Engineer: A lone tryptophan sits in the helical site on our target, the bacterial flagellar protein FlgN.

The target sequence is: MNSHSKETYPQLLHKLQQQTKWYKTLLQLGEQETLALRNADNQQLQKISQDTHKAQTRIEQLDKQIKKLLNSYPDKNIVKRDQQISRLVKGIENLLTTLIKRNATNVRVVQDELKQLREELKHLAMVERISRGYQKLPSVDSKFLDCTS

The starting antibody Fv is: VH: DVQLQESGPSLVKPSQTLSLTCSVTGDSDDDDPWSWIRKFPGNRLEYMGYVDLAGVTEYNPSLKSRISITRDTSKNQYYLDLNSVTTEDTATYYCANEYLDYWGQGTLVTVSA VL: DIVLTQSPATLSVTPGNSVSLSCRASQSVNQLLHWYQQKSHESPRLLIKFVSTLESGIPSRFSGSGSGTDFTLSINSVETEDFGMYFCQQSNDFPYTFGGGTKLEIK

Co-folded model of the target and the binder:
């Protein structure tokens, strides 16, 4: 191992450790997002969005630095051969898998809230239509209509 | 430029909770994880733990049941709570970033009846 | 926890002479080892990171070497402002740990 590889190795480990922590931060923010969505806490959602952007930016910066270090490394199979690097990379992959699941949950929560809002808008539109039609047109449908908004 | 300043009581009685504040000013990267470290009489240093912008923490296992590190991003402040202190918790307490590039001045906390 | 053992505990030196401070880890720290200086009534100051990388603003008379479990901080031609405590620290495994320190004092 030449002197360049000796200096690159601890920096690579350090950058992977940093990226691991930022992925843990993203996962925690995703969990906070689920709660804030369910509570309709818009102030908290705005804060979470800002913090998520910061964490994503840090991860992207680390990705570029890690790729640069790997490209300069003599052993192009170092990720597979080195136990410490392999452990960190696998840990990041597990965190990413968990984060994808959290994001899917948050999408479903938003979709459910949009569905409920659309049903309420259909109800309000039907009430308004009935009020105007009550004066001029007899209503044959006295029940609320399904409204998508 | 990052500046870190510890504040809190200099004297705490045994069995009480030690509560310290770290105030961060001039930070262009205010979402760095922030750490607490203490230095005992006799020059032994102990890394206590950190908190990040989302409230994720890691604590030294030696302190796990007694320690809580929290943050208030609106004030750029981070807090240390150490429960059930004894005279063995007498130390100078420092806040720093997680990788210990930047340190506060330190504050001496004496635990005495 | 990874134990870092520093030797000697105290090192007396005449200014102008060179010294070496030892740090030995209980297991490999994968070159994630750092050196700090602490003078009386001051906070620790990072000198060297990743075994041998000099922090910005640190005089070139400081240097670091070693690998695996054995590490050395060298000070070439010690100056009077160099007296104080020196600590090694590892960041490979949580919790991060420090050595017990070496006091560098005037002979």
């Amino acid at each position: 191992m030449n002197s360049h590889s000796k200096e690159t190795y601890p920096q690579l480990l350090h950058k992977l450790q940093q990226q691991t922590k930022w992925y843990k931060t993203l996962l925690q923010l995703g969990e906070q997002e689920t709660l804030a969505l369910r509570n309709a806490d818009n102030q908290q959602l705005q804060k979470i969005s800002q913090d998520t952007h910061k964490a994503q930016t840090r991860i992207e910066q680390l990705d570029k630095q890690i790729k640069k270090l790997l490209n300069s490394y003599p052993d192009k199979n170092i990720v597979k051969r080195d136990q410490q690097i392999s452990r960190l990379v696998k840990g990041i992959e597990n965190l990413l898998t968990t984060l994808i699941k959290r994001n899917a949950t948050n999408v479903r929560v938003v979709q459910d809230e949009l569905k409920q809002l659309r049903e309420e808008l259909k109800h309000l539109a039907m009430v308004e239509r009935i009020s105007r039609g009550y004066q001029k047109l007899p209503s044959v449908d006295s029940k609320f209509l399904d409204c998508t908004s | 430029d990052v500046q870190l300043q510890e504040s809190g009581p200099s004297l705490v009685k045994p069995s009480q909770t030690l509560s310290l504040t770290c105030s961060v000013t001039g930070d262009s990267d205010d979402d760095d994880p922030w750490s607490w470290i203490r230095k005992f009489p006799g020059n032994r240093l102990e890394y206590m733990g950190y908190v990040d912008l989302a409230g994720v923490t890691e604590y030294n296992p030696s302190l796990k049941s007694r320690i809580s590190i929290t943050r208030d991003t609106s004030k750029n402040q981070y807090y240390l709570d150490l429960n059930s202190v004894t005279t063995e918790d007498t130390a100078t307490y420092y806040c720093a970033n997680e990788y210990l590039d930047y340190w506060g001045q330190g504050t001496l906390v004496t635990v005495s009846a | 926890d990874i134990v870092l053992t520093q030797s000697p505990a105290t090192l007396s030196v005449t200014p102008g002479n060179s010294v070496s401070l030892s740090c030995r880890a209980s297991q490999s720290v994968n070159q994630l080892l750092h050196w700090y200086q602490q003078k009386s009534h001051e906070s620790p100051r990072l000198l060297i990171k990743f075994v041998s990388t000099l922090e910005s603003g640190i005089p070139s008379r400081f240097s670091g070497s070693g690998s695996g479990t054995d590490f050395t901080l060298s000070i070439n031609s010690v100056e009077t402002e160099d007296f104080g405590m020196y600590f090694c620290q590892q960041s490979n495994d949580f919790p991060y740990t420090f050595g017990g320190g070496t006091k560098l004092e005037i002979k």

With each chain numbered sequentially, how do they meet?

Analyst: That tryptophan, target Trp22, lies against heavy-chain Leu53 in CDR-H2. Its neighbour Lys21 meets heavy-chain Tyr50 and Glu98 and light-chain Tyr96, while the light chain also covers the target from Tyr9 to Gln17. All structures and binding effects here are computed, and none has been tested experimentally.

Engineer: What comes of heavy-chain D32E and D52Q?

Analyst: The pair is predicted to be beneficial and becomes the parent, the design that further edits build on. Heavy-chain Asp52 hydrogen-bonds to target Thr25, whereas the longer, neutral Gln52 rests against Lys21, and heavy-chain Val56 now meets Thr25. Position 32 has no steady contact either way, so Gln52 is the likelier contributor, though it isn't isolated.

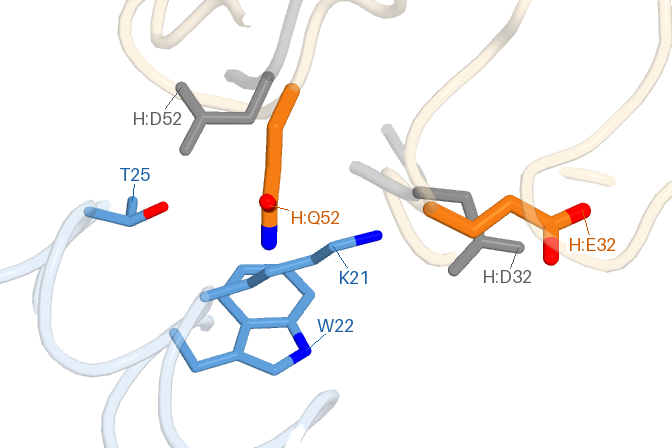
Heavy-chain D52Q and D32E, with old side chains in gray, new ones in orange, and target Lys21, Trp22 and Thr25 in blue. Dashes in these pictures mark polar contacts in a single prediction; some don't hold up in repeat predictions, and the text doesn't count them.

Engineer: And heavy-chain L53T and V56N with light-chain Q31L?

Analyst: This variant badly underperforms in silico. In the parent, heavy-chain Leu53 lies against target Trp22, Asp51 and Lys54, heavy-chain Val56 against Thr25 and Gln28, and light-chain Gln31 against Pro10. Making the heavy-chain pair polar may spoil that packing, but the variant has no reliable placement to inspect.

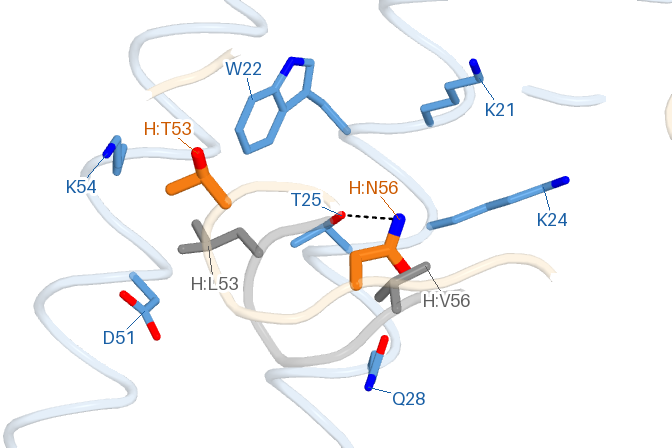
Heavy-chain L53T and V56N near target Trp22, Thr25, Gln28 and Asp51.

Engineer: What about light-chain L32Y and S91I?

Analyst: They are predicted to weaken binding greatly. Light-chain Leu32 normally fits against target Pro10 and Leu13, and the backbone of light-chain Ser91 hydrogen-bonds to Gln17. Larger side chains could crowd this patch, though the variant's position is too uncertain to confirm it.

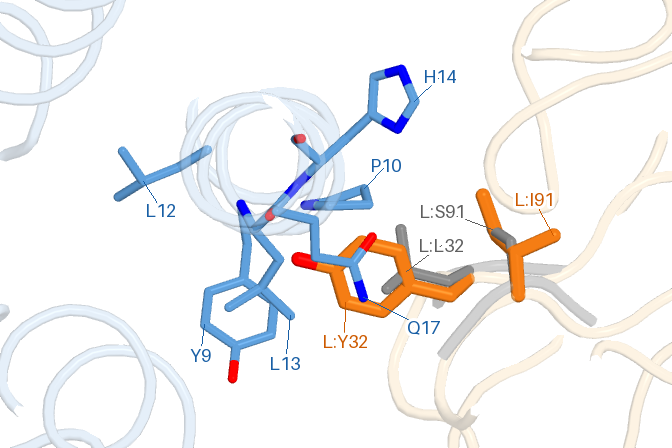
Light-chain L32Y and S91I overlaid on the parent's pose, near target Pro10, Leu13 and Gln17.

Engineer: How do heavy-chain L53N, A54L and V56N fare?

Analyst: The set is predicted to be strongly deleterious. Heavy-chain Asn53 only grazes target Trp22 and Lys54, Leu54 takes over the packing there, and Asn56 keeps valine's partners. The antibody shifts, gaining polar contacts while light-chain Gln31 and Leu32 leave target Pro10. Moving the leucine along the loop may thus disturb the interface's other end.

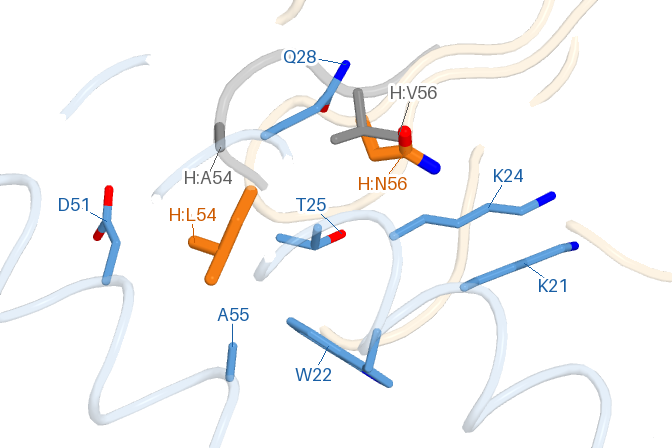
Heavy-chain A54L and V56N with target Trp22, Thr25, Gln28 and Asp51.

Engineer: Suppose we combine heavy-chain Q52W and light-chain Q31V?

Analyst: Binding is predicted to weaken sharply. The parent's glutamines touch target Lys21 and Pro10 respectively, and no convincing complex emerges with their replacements. Tryptophan may be too bulky beside Lys21, but either edit could be responsible.

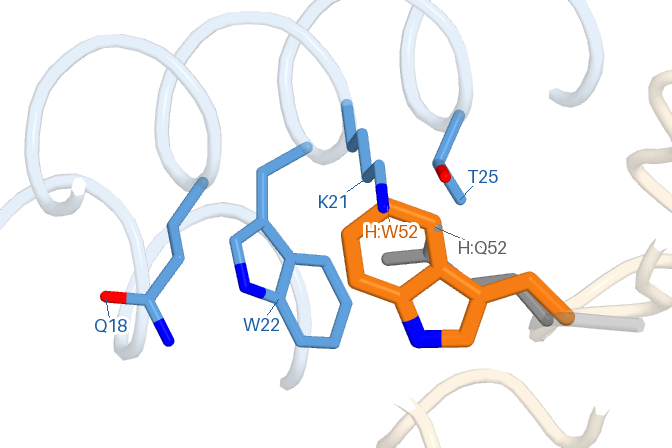
Heavy-chain Q52W beside target Gln18, Lys21, Trp22 and Thr25.

Engineer: What happens with heavy-chain D30W and light-chain N30E?

Analyst: They are predicted to be highly damaging. Heavy-chain Asp30 has no stable partner in this parent, while light-chain Asn30 touches target Leu13 and Gln84. A charge beside that leucine could be costly, though without a dependable pose this is conjecture.

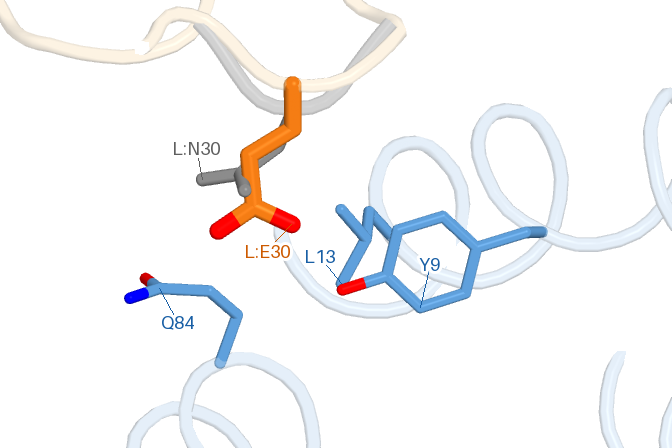
Light-chain N30E overlaid on the parent's pose, near target Tyr9, Leu13 and Gln84.

Engineer: And heavy-chain G55S with light-chain L32I?

Analyst: In silico, it underperforms by a wide margin. Heavy-chain position 55 stays out of steady contact. Light-chain Ile32 keeps target Pro10 but loses Leu13, and light-chain Ser91 loses its bond to Gln17. Heavy-chain Glu98 also stops packing against target Lys21. Isoleucine branches closer to the backbone than leucine, which may fit poorly here.

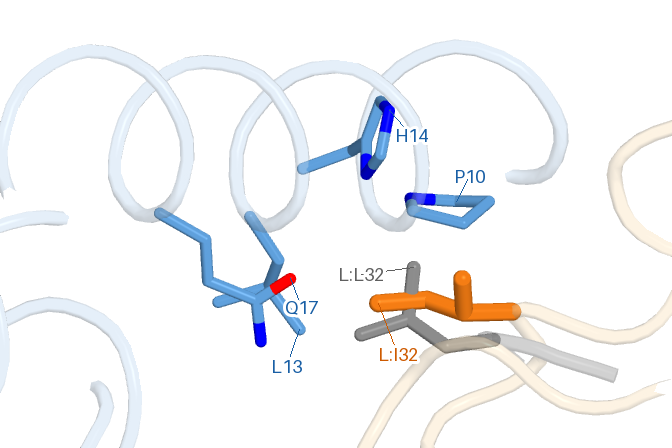
Light-chain L32I among target Pro10, Leu13, His14 and Gln17.

Engineer: What do heavy-chain Y50E and G55R do?

Analyst: They are predicted to be deleterious. Heavy-chain Glu50 replaces tyrosine's packing against target Lys21 with a salt bridge, and heavy-chain Glu98 loses its packing there. Arg55, like the glycine it replaces, finds no lasting partner. The new charge pair may not repay the cost of shedding water and losing the ring.

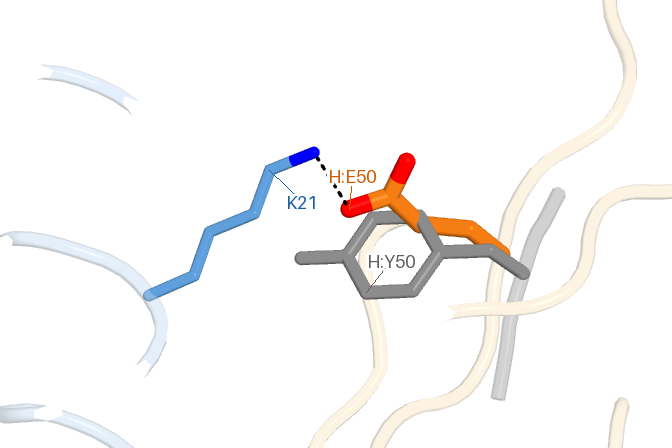
Heavy-chain Y50E beside target Lys21.

Engineer: How about heavy-chain Q52D and A54G?

Analyst: That combination is predicted to be severely damaging. In the parent, heavy-chain Gln52 meets target Lys21, while heavy-chain Ala54 touches Leu29 and bonds through its backbone to Gln32. The variant cannot be placed reliably. Since the starting design accommodates aspartate, a loop loosened by glycine is a plausible but unproven cause.

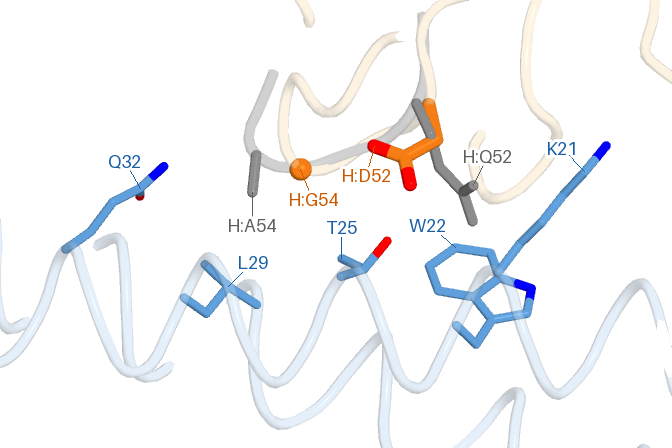
Heavy-chain Q52D and A54G overlaid on the parent's pose, near target Lys21, Thr25, Leu29 and Gln32.

Engineer: What of heavy-chain E98H with light-chain Q31W and F50T?

Analyst: These are predicted to weaken binding substantially. They remove the carboxylate that pairs with target Lys21 and the light-chain ring covering target Pro10, Gln11 and His14, while adding bulk beside Pro10. Any of these could matter, and the new contacts remain unresolved.

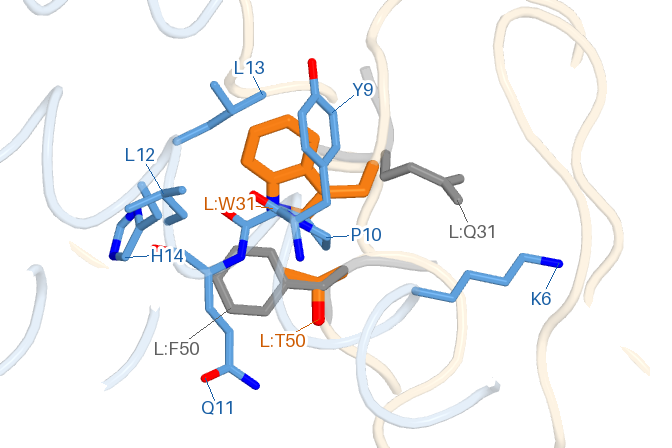
Light-chain Q31W and F50T overlaid on the parent's pose, near target Pro10, Gln11 and His14.

Engineer: And heavy-chain G55A with V56Y?

Analyst: This variant outperforms the parent in silico and replaces it. Heavy-chain Ala55 reaches target Gln28 and Leu29, where glycine makes no steady contact. Heavy-chain Tyr56 lies along Lys24 and Thr25 instead of valine's Thr25 and Gln28. Heavy-chain Gln52 gains hydrogen bonds to target Thr25 and the Lys21 backbone, as does heavy-chain Tyr99 to His14. Fuller coverage of the helix seems to outweigh packing lost at heavy-chain Ala54 and Glu98.

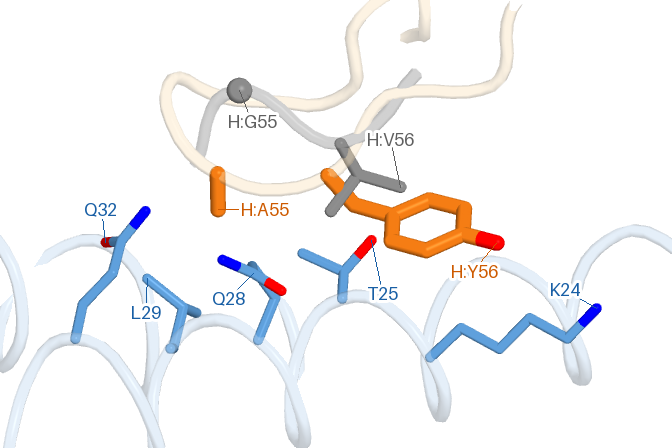
Heavy-chain V56Y and G55A with target Lys24, Thr25, Gln28 and Leu29.

Engineer: Where do heavy-chain A55G and Y56I lead?

Analyst: They are predicted to weaken binding. Glycine gives up target Gln28 and Leu29, and isoleucine returns to valine's partners, leaving Lys24. The bonds to target His14 and the Lys21 backbone also disappear. This supports the alanine and tyrosine as a pair without separating their contributions.

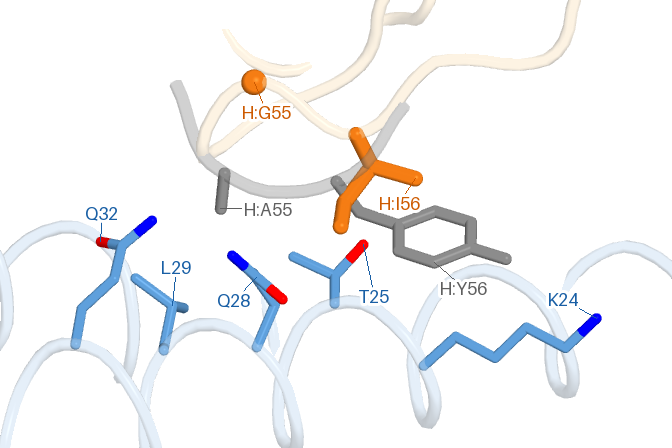
Heavy-chain Y56I and A55G with target Lys24, Thr25, Gln28 and Leu29.

Engineer: What about heavy-chain D29N and L53V?

Analyst: The variant underperforms in silico. Neutral Asn29 loses the salt bridge that heavy-chain Asp29 makes to target Arg58. The shorter heavy-chain Val53 retains target Trp22 and Asp51 but misses Thr25, and heavy-chain Ala55 slips off Leu29. Lost charge and lost reach may both contribute.

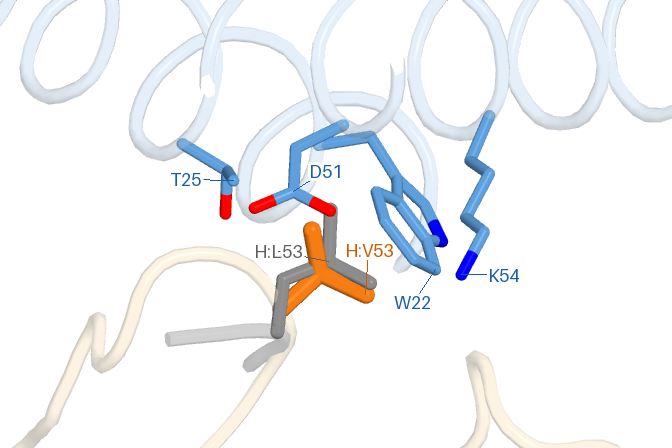
Heavy-chain L53V near target Trp22, Thr25, Asp51 and Lys54.

Engineer: How do heavy-chain A54D and A55G fare with light-chain S91D?

Analyst: Together they are predicted to be very deleterious. The aspartates replace small residues whose backbones bond to target Gln32 and Gln17, and glycine removes the methyl against Gln28 and Leu29. Burying charge at such close approaches may be costly, but there is no trustworthy pose to check.

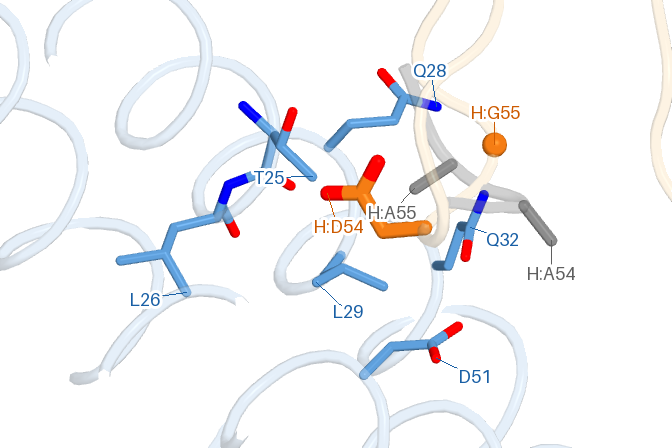
Heavy-chain A54D and A55G overlaid on the parent's pose, near target Gln28, Leu29, Gln32 and Asp51.

Engineer: And heavy-chain P33F and Y99D with light-chain N92I?

Analyst: These edits are predicted to be advantageous and are kept. Unlike proline, heavy-chain Phe33 reaches target Lys21, as heavy-chain Tyr50 leaves it. Heavy-chain Asp99 retains the hydrogen bond to target His14 but gives up tyrosine's packing there and its bond to Gln18. Light-chain Ile92 preserves the backbone bond to target Gln17 and adds contact with Gln84. The new nonpolar contacts may explain the gain, though no edit is isolated.

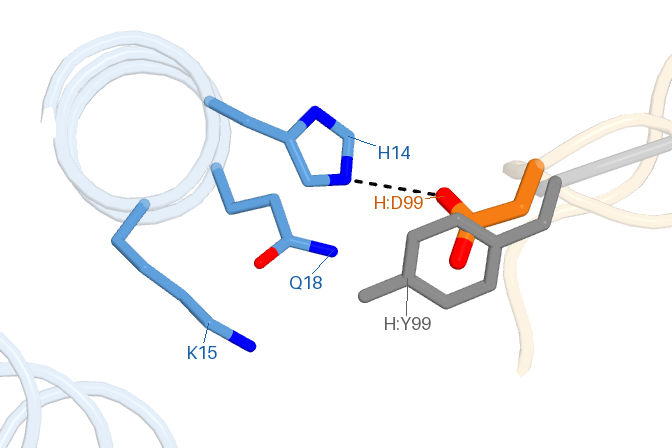
Heavy-chain Y99D beside target His14, Lys15 and Gln18.

Engineer: Which design comes out best overall?

Analyst: That last variant, which far outperforms the start in silico and has a confidently modelled interface. It carries heavy-chain D32E, P33F, D52Q, G55A, V56Y and Y99D, plus light-chain N92I.

Its sequence is: VH: DVQLQESGPSLVKPSQTLSLTCSVTGDSDDDEFWSWIRKFPGNRLEYMGYVQLAAYTEYNPSLKSRISITRDTSKNQYYLDLNSVTTEDTATYYCANEDLDYWGQGTLVTVSA VL: DIVLTQSPATLSVTPGNSVSLSCRASQSVNQLLHWYQQKSHESPRLLIKFVSTLESGIPSRFSGSGSGTDFTLSINSVETEDFGMYFCQQSIDFPYTFGGGTKLEIK

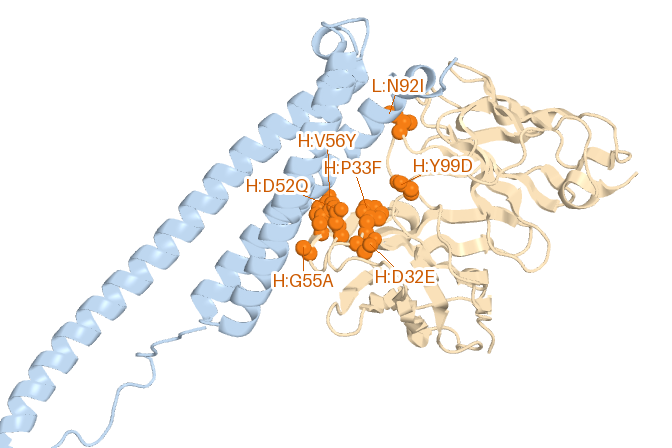
The final complex, with the target pale blue, the binder pale orange and side chains that differ from the start as orange spheres.

Engineer: So what does this target want from a binder?

Analyst: The predictions favor a close-fitting CDR-H2: heavy-chain Gln52 bonding to target Thr25, Leu53 against target Trp22, small alanines at 54 and 55, and Tyr56 along target Lys24. Around target Lys21, they favor a ring and a countercharge, supplied by heavy-chain Phe33 and Glu98, while heavy-chain Asp99 offers target His14 a hydrogen-bond partner. Light-chain Leu32 and Phe50 provide nonpolar cover around target Pro10, and the light-chain backbone at 91 and 92 holds Gln17.

Because the edits come in groups, the cautions are inferences too. The predictions disfavor variants with shorter or polar residues at heavy-chain 53, glycine at 54 or 55, or tryptophan at 52, and those that replace light-chain Leu32 or Ser91. An added salt bridge is no guarantee of stronger predicted binding when packing is lost alongside it.